Scientist: The target is a NadR/Ttd14 AAA domain-containing protein from Eubacteriales, with the sequence: MILALQGGMAVGKTTAARYVARHAPEVTVFFENNDEVIAQMRRRGLVKTHYPDYLEIQRLWLDHAVRRYQAAAACPHALLDYGPEEILFYTLHYPASAGHPDWDVAGPLARELEAARQCMPRRILFLDAADPQLRRRKEGDAARDRGFFDHTLTHLLPAKRAWFAALDRVDWLDTTALSPDQTGAAVLAWVQGCLAAEE

The starting minibinder is: SAEEEDEAMLRALRENVGTISRSQAERLARGLETGKPVVLRGRGPRSGFALKLYKYIARNRARMAPRMKRAMASVLRRFVRENFS

All structures and outcomes here are computed predictions, unconfirmed by experiment.

What happens with lysine in place of the binder's Leu40?

Colleague: That mutant is predicted to bind worse. Leu40 sits in a loop, where its backbone hydrogen-bonds to that of the target's Trp172 and its side chain rests against the same residue. Lysine keeps the bond but loses the packing, which may explain the drop. The binder's Arg46 also loses its packing against target Ala165.

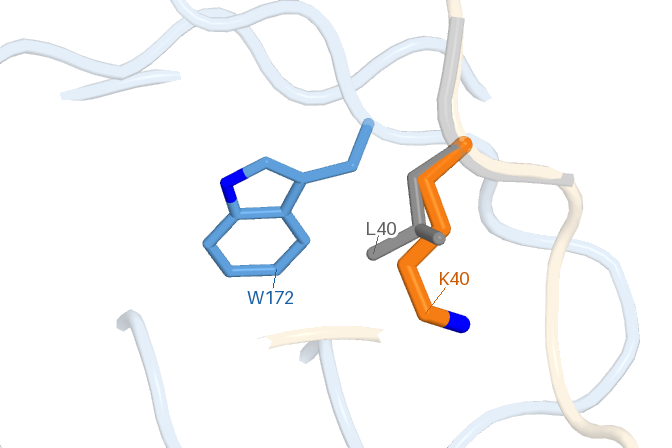
Lysine (orange) in place of Leu40 (gray), with the target's Trp172 in blue. Each close-up shows one of several predicted models, with close polar atoms joined by dashes; a bond that most other predictions lack is treated as absent in the text.

Scientist: And lysine in place of Arg59?

Colleague: Predicted binding is far worse. From the binder's third helix, Arg59 lies against the target's Ala130, Asp174 and Thr176, forming a salt bridge with Asp174. With lysine, the binder has no reliable placement. Since the charge is preserved, arginine's reach and broad, flat tip probably matter.

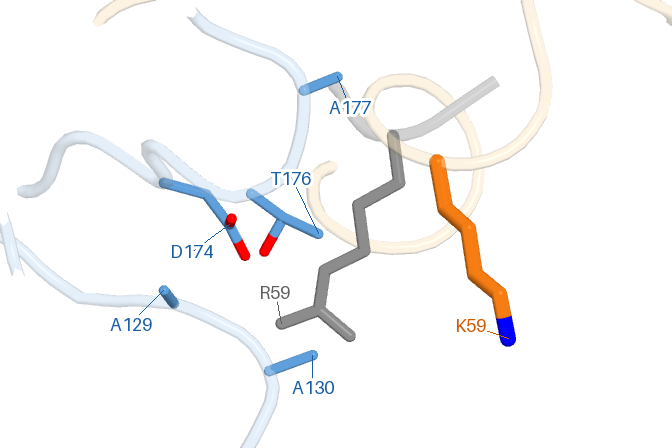
Lysine in place of Arg59, near the target's Ala130, Asp174 and Thr176.

Scientist: What about isoleucine in place of Leu40?

Colleague: It is predicted to bind worse than the baseline, which is still the starting design. The backbone bond to target Trp172 survives, but the packing goes. Being hydrophobic is apparently not enough, and isoleucine's branch near the backbone may fit less well.

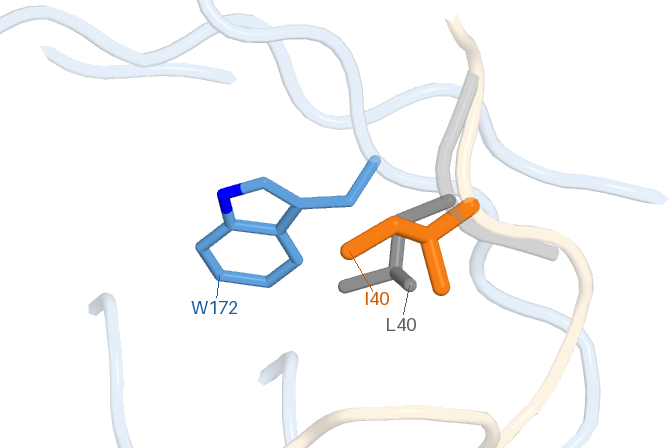
Isoleucine in place of Leu40, beside the target's Trp172.

Scientist: How does tryptophan in place of Pro37 fare?

Colleague: The prediction is much worse binding. This loop proline nestles against the target's Leu178 and Ala186, while the mutant cannot be positioned with any certainty. Tryptophan may be too bulky, or the loop may need proline's stiffness.

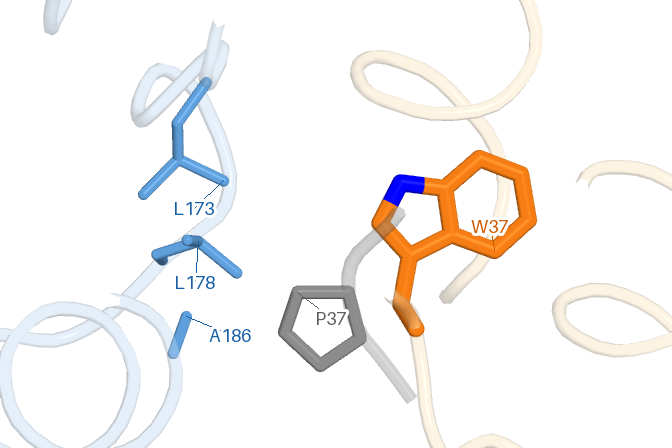
Tryptophan in place of Pro37, overlaid on the baseline pose, with target Leu173, Leu178 and Ala186.

Scientist: And phenylalanine in place of Leu40?

Colleague: This one is expected to bind far worse. An aromatic ring could in principle stack on the target's Trp172, which leucine touches, but no dependable complex emerges. That again suggests shape matters here.

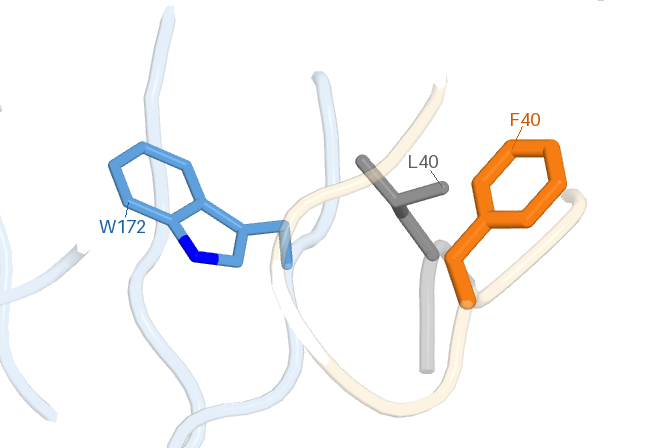
Phenylalanine in place of Leu40, with the target's Trp172.

Scientist: What about leucine in place of Val39 together with lysine in place of Arg46?

Colleague: Predicted binding is about the same, so neither mutation is kept. The binder shifts, and loop residue 39 trades the target's Asp171 for the hydrophobic Leu173 and Trp190. In the third helix, Arg46 hydrogen-bonds to the target backbone at Phe164, Ala165, Leu167 and Val170, whereas Lys46 bonds only with Ala165 and Val170 and approaches the target's positive Arg123. The binder's Gly42, Gly44 and Pro45 gain contacts while Pro37 and Leu40 lose packing, so gains and losses may cancel.

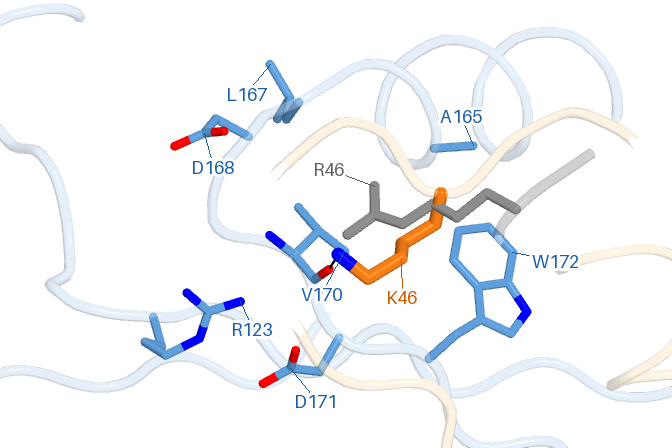
Lysine in place of Arg46, with target residues including Arg123, Ala165 and Val170.

Scientist: What does aspartate in place of Leu40 do?

Colleague: It makes predicted binding far worse, leaving no trustworthy arrangement to inspect. A short, charged side chain is probably a poor substitute for leucine against the rings of target Trp172.

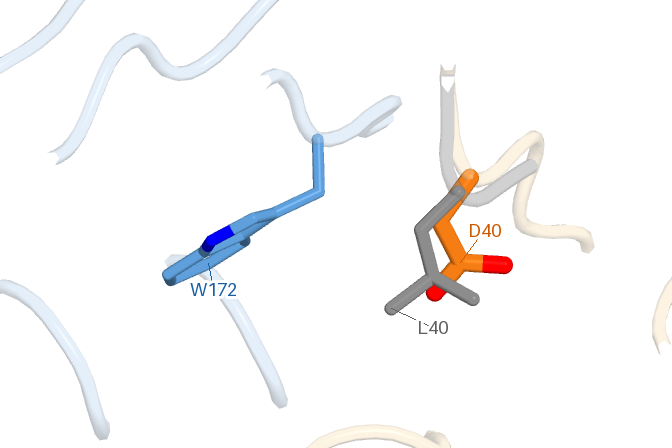
Aspartate in place of Leu40, next to the target's Trp172.

Scientist: And glutamate in place of Arg41?

Colleague: That mutant is also predicted to bind far worse. Arg41, in the same loop, forms a salt bridge with the target's Asp171, despite lying near the target's Arg123. With glutamate the binding mode is unresolved. Reversing the charge plausibly turns attraction to Asp171 into repulsion.

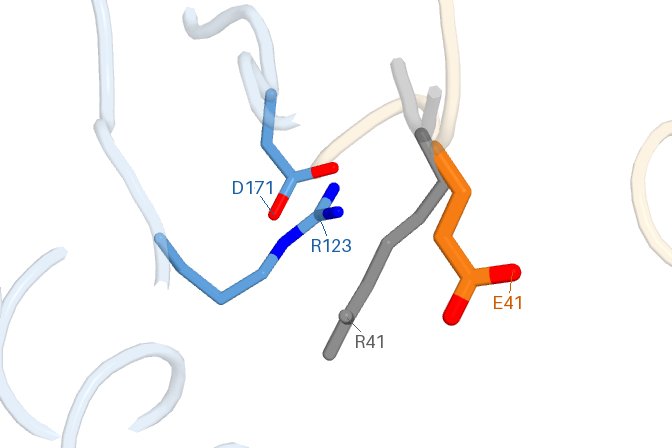
Glutamate in place of Arg41, with the target's Arg123 and Asp171.

Scientist: How about lysine in place of Val39 plus histidine in place of Ala58?

Colleague: Together they give much worse predicted binding. In the baseline, Val39 touches target Asp171, and Ala58, in the third helix, sits against target Asp174. The mutant finds no convincing position. Either larger side chain could be disruptive, and this pair cannot tell us which.

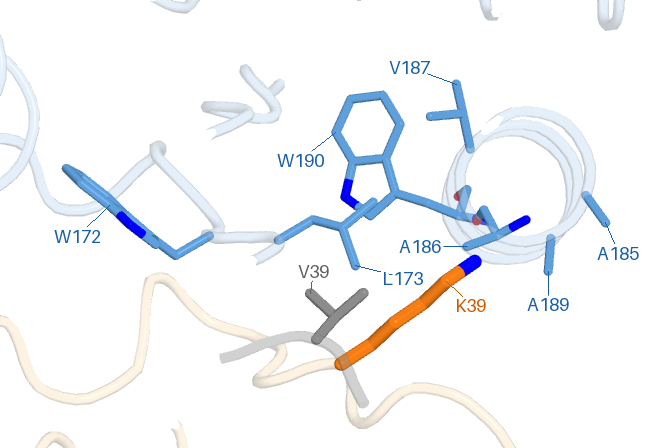
Lysine in place of Val39, overlaid on the baseline pose, near target Leu173, Ala186 and Trp190.

Scientist: And alanine in place of Leu40 with methionine in place of Arg41?

Colleague: The pair is predicted to bind worse. Alanine keeps the backbone bond to target Trp172 without leucine's packing, and methionine touches target Asp171 without a salt bridge. The binder's Tyr54 gains packing against Trp172, while Arg46 loses it against target Ala165. Either mutation could contribute to the drop.

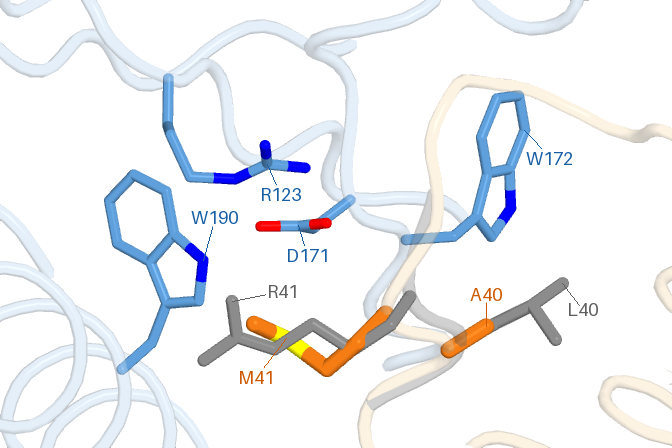
Alanine in place of Leu40 and methionine in place of Arg41, with target Arg123, Asp171, Trp172 and Trp190.

Scientist: What about phenylalanine in place of Arg43 and arginine in place of Ala58?

Colleague: Binding is expected to be far worse. The baseline's loop residue Arg43 makes a salt bridge with target Asp168, which phenylalanine cannot do. Arginine at 58 might complement target Asp174 but might also crowd it. Without a reliable structure or separate mutants, the cause stays open.

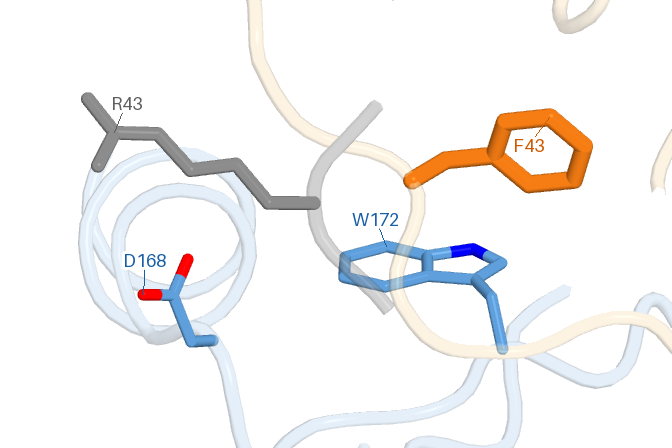
Phenylalanine in place of Arg43, overlaid on the baseline pose, with target Asp168 and Trp172.

Scientist: And tryptophan in place of Arg41?

Colleague: This mutant is predicted to bind better and becomes the baseline. The salt bridge goes, but the large ring system spreads over the target's Arg123, Asp171, Trp190, Gly193 and Cys194. Broader packing and relief of the repulsion from Arg123 may outweigh that loss. Elsewhere, the binder's Leu51 and Tyr54 settle against target Trp172, and Tyr54 against Leu173, while Pro37, Leu40 and Arg46 give up some packing.

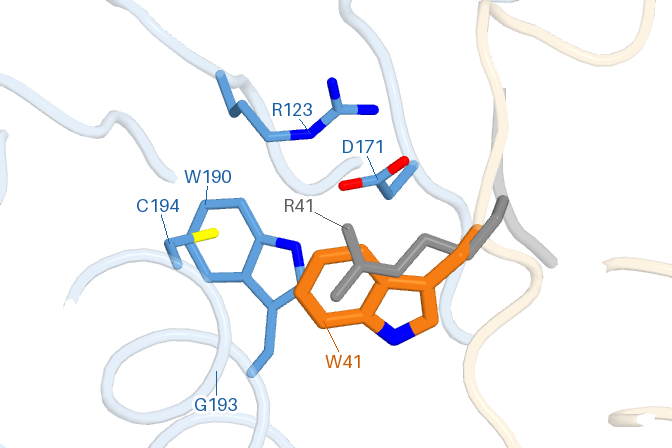
Tryptophan in place of Arg41, with target Arg123, Asp171, Trp190, Gly193 and Cys194.

Scientist: What happens with isoleucine in place of Val17 and arginine in place of Trp41?

Colleague: Predicted binding is far better, and both mutations enter the baseline. Arg41 exchanges tryptophan's packing for the salt bridge to target Asp171, and the binder's Gly42 gains a backbone hydrogen bond with target Val170. Ile17 is now the only difference from the starting design, so it accounts for the gain over that sequence. Yet residue 17, in the first helix, has no persistent contact with the target before or after. It may help the binder's own packing, though the contacts do not establish that.

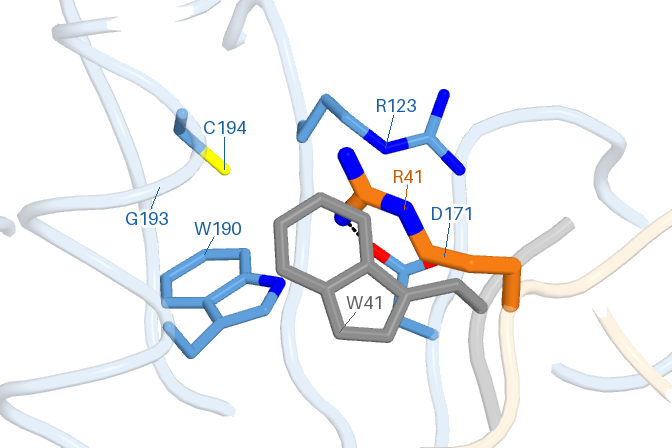
Arginine in place of Trp41, with target residues including Arg123, Asp171 and Trp190.

Scientist: And lysine in place of Arg41?

Colleague: Against the new baseline, it is predicted to bind far worse. Lysine still pairs with target Asp171 and still lies near Arg123. However, the binder's Val39 loses the target's Leu125 and Leu173, and Pro45 loses Ala166, although Pro37, Leu40 and Arg46 regain packing. Arginine's geometry may hold the loop in a way that charge alone cannot.

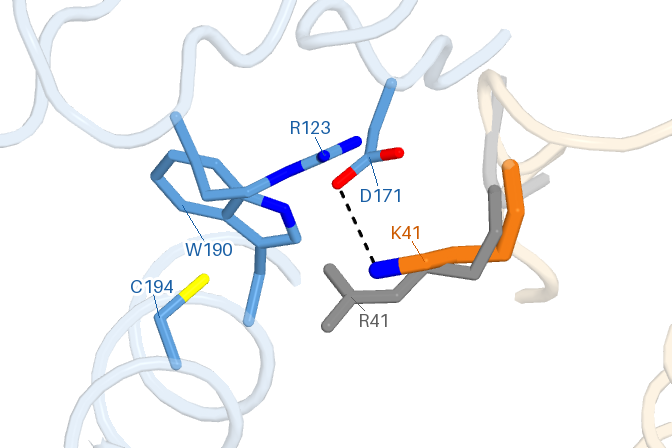
Lysine in place of Arg41, with target Arg123, Asp171, Trp190 and Cys194.

Scientist: How does leucine in place of Ala58 do?

Colleague: Much worse binding is predicted. Both side chains rest against target Asp174, so the contacts do not explain it. A larger hydrophobic group may be unwelcome so close to that charge.

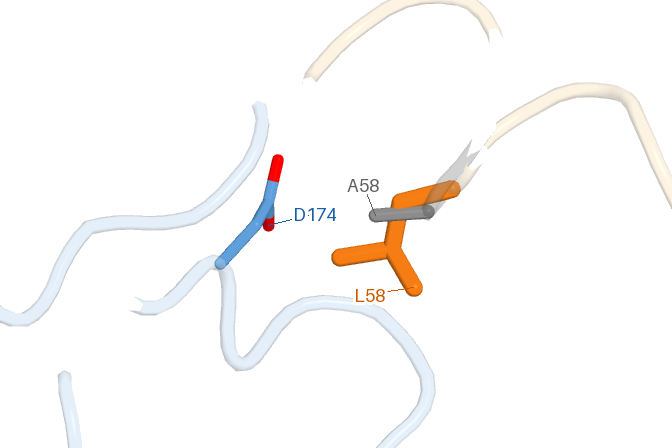
Leucine in place of Ala58, beside the target's Asp174.

Scientist: What about lysine in place of Val39 on its own?

Colleague: It is expected to bind far worse. In the current baseline, Val39 tucks against the target's Leu125, Leu173 and Trp190, while the mutant has no credible docked position. Bringing a charge into that hydrophobic patch is probably costly.

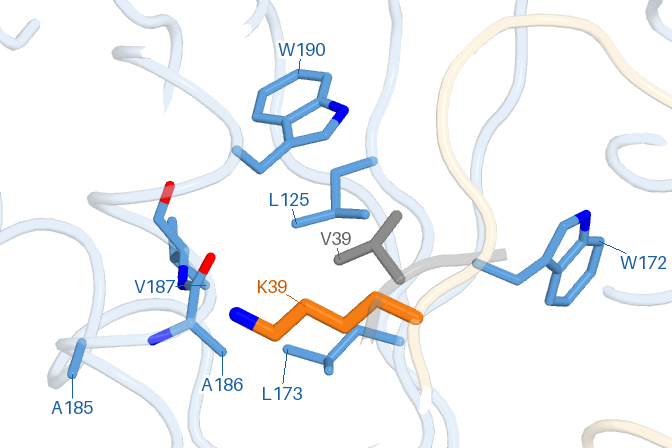
Lysine in place of Val39, overlaid on the baseline pose, near target Leu125, Leu173 and Trp190.

Scientist: And leucine in place of Ile20 with alanine in place of Arg78?

Colleague: That combination is predicted to bind far worse. Neither position, 20 in a loop or 78 in the fourth helix, consistently touches the target in either design. Even so, the binder's Val39 loses target Leu125 and Trp190, and Pro45 loses Ala166, while Pro37 gains Ala186 and Arg43 forms a salt bridge with Asp168. An indirect effect through the binder's fold is plausible, but neither mutation can be singled out.

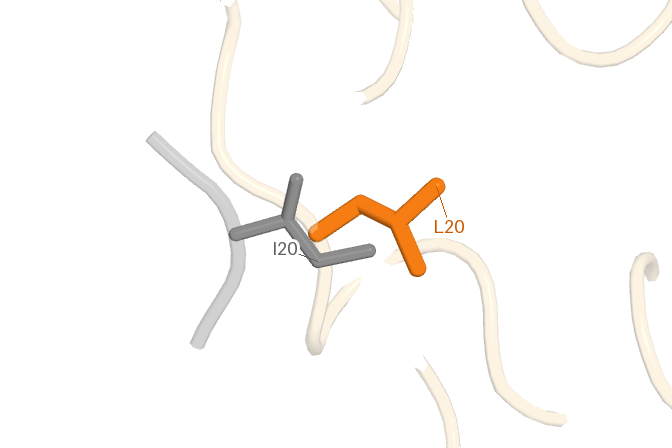
Leucine in place of Ile20, with no target residue near enough to draw.

Scientist: What does asparagine in place of Val39 do?

Colleague: Predicted binding becomes far worse, and the binder's placement is uncertain. Asparagine is close to valine in size but polar, which suggests that the target's Leu125, Leu173 and Trp190 need a nonpolar partner.

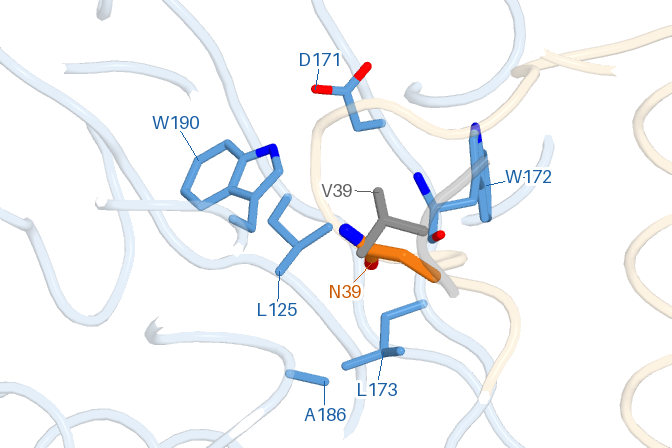
Asparagine in place of Val39, overlaid on the baseline pose, near target Leu125, Leu173 and Trp190.

Scientist: Which design comes out best overall?

Colleague: The starting design with just isoleucine in place of Val17. It is predicted to bind far better than the start, with a confidently modelled interface. Its sequence is: SAEEEDEAMLRALRENIGTISRSQAERLARGLETGKPVVLRGRGPRSGFALKLYKYIARNRARMAPRMKRAMASVLRRFVRENFS

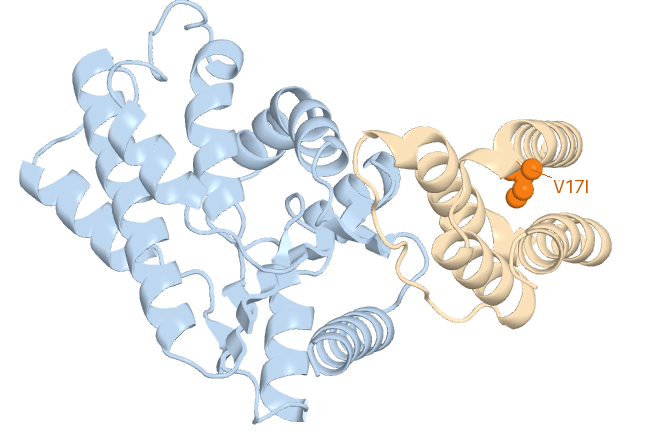
The whole final complex, with the target pale blue, the binder pale orange and Ile17 as orange spheres.

Scientist: So what does this target want from a binder?

Colleague: The predictions favor a loop running along the target's strand, with backbone hydrogen bonds from the binder's Leu40 to Trp172 and from Gly42 to Val170 and Asp171. Pro37 meets target Leu178, and position 39 needs a nonpolar side chain against Leu125, Leu173 and Trp190. Leucine is preferred at 40, though its packing on Trp172 is absent from the best design and cannot be the whole reason. At 41, arginine pairs with target Asp171. Tryptophan does better there alongside Val17 but is untested with Ile17.

From the binder's third helix, the predictions favor Leu51 and Tyr54 against target Trp172, a small alanine at 58, and arginine at 59 to engage target Asp174 and Thr176. Away from the interface, they favor isoleucine at 17. They argue against polar residues at 39, a negative charge at 40 or 41, added bulk at 37 or 58, and lysine as a stand-in for arginine at 41 or 59.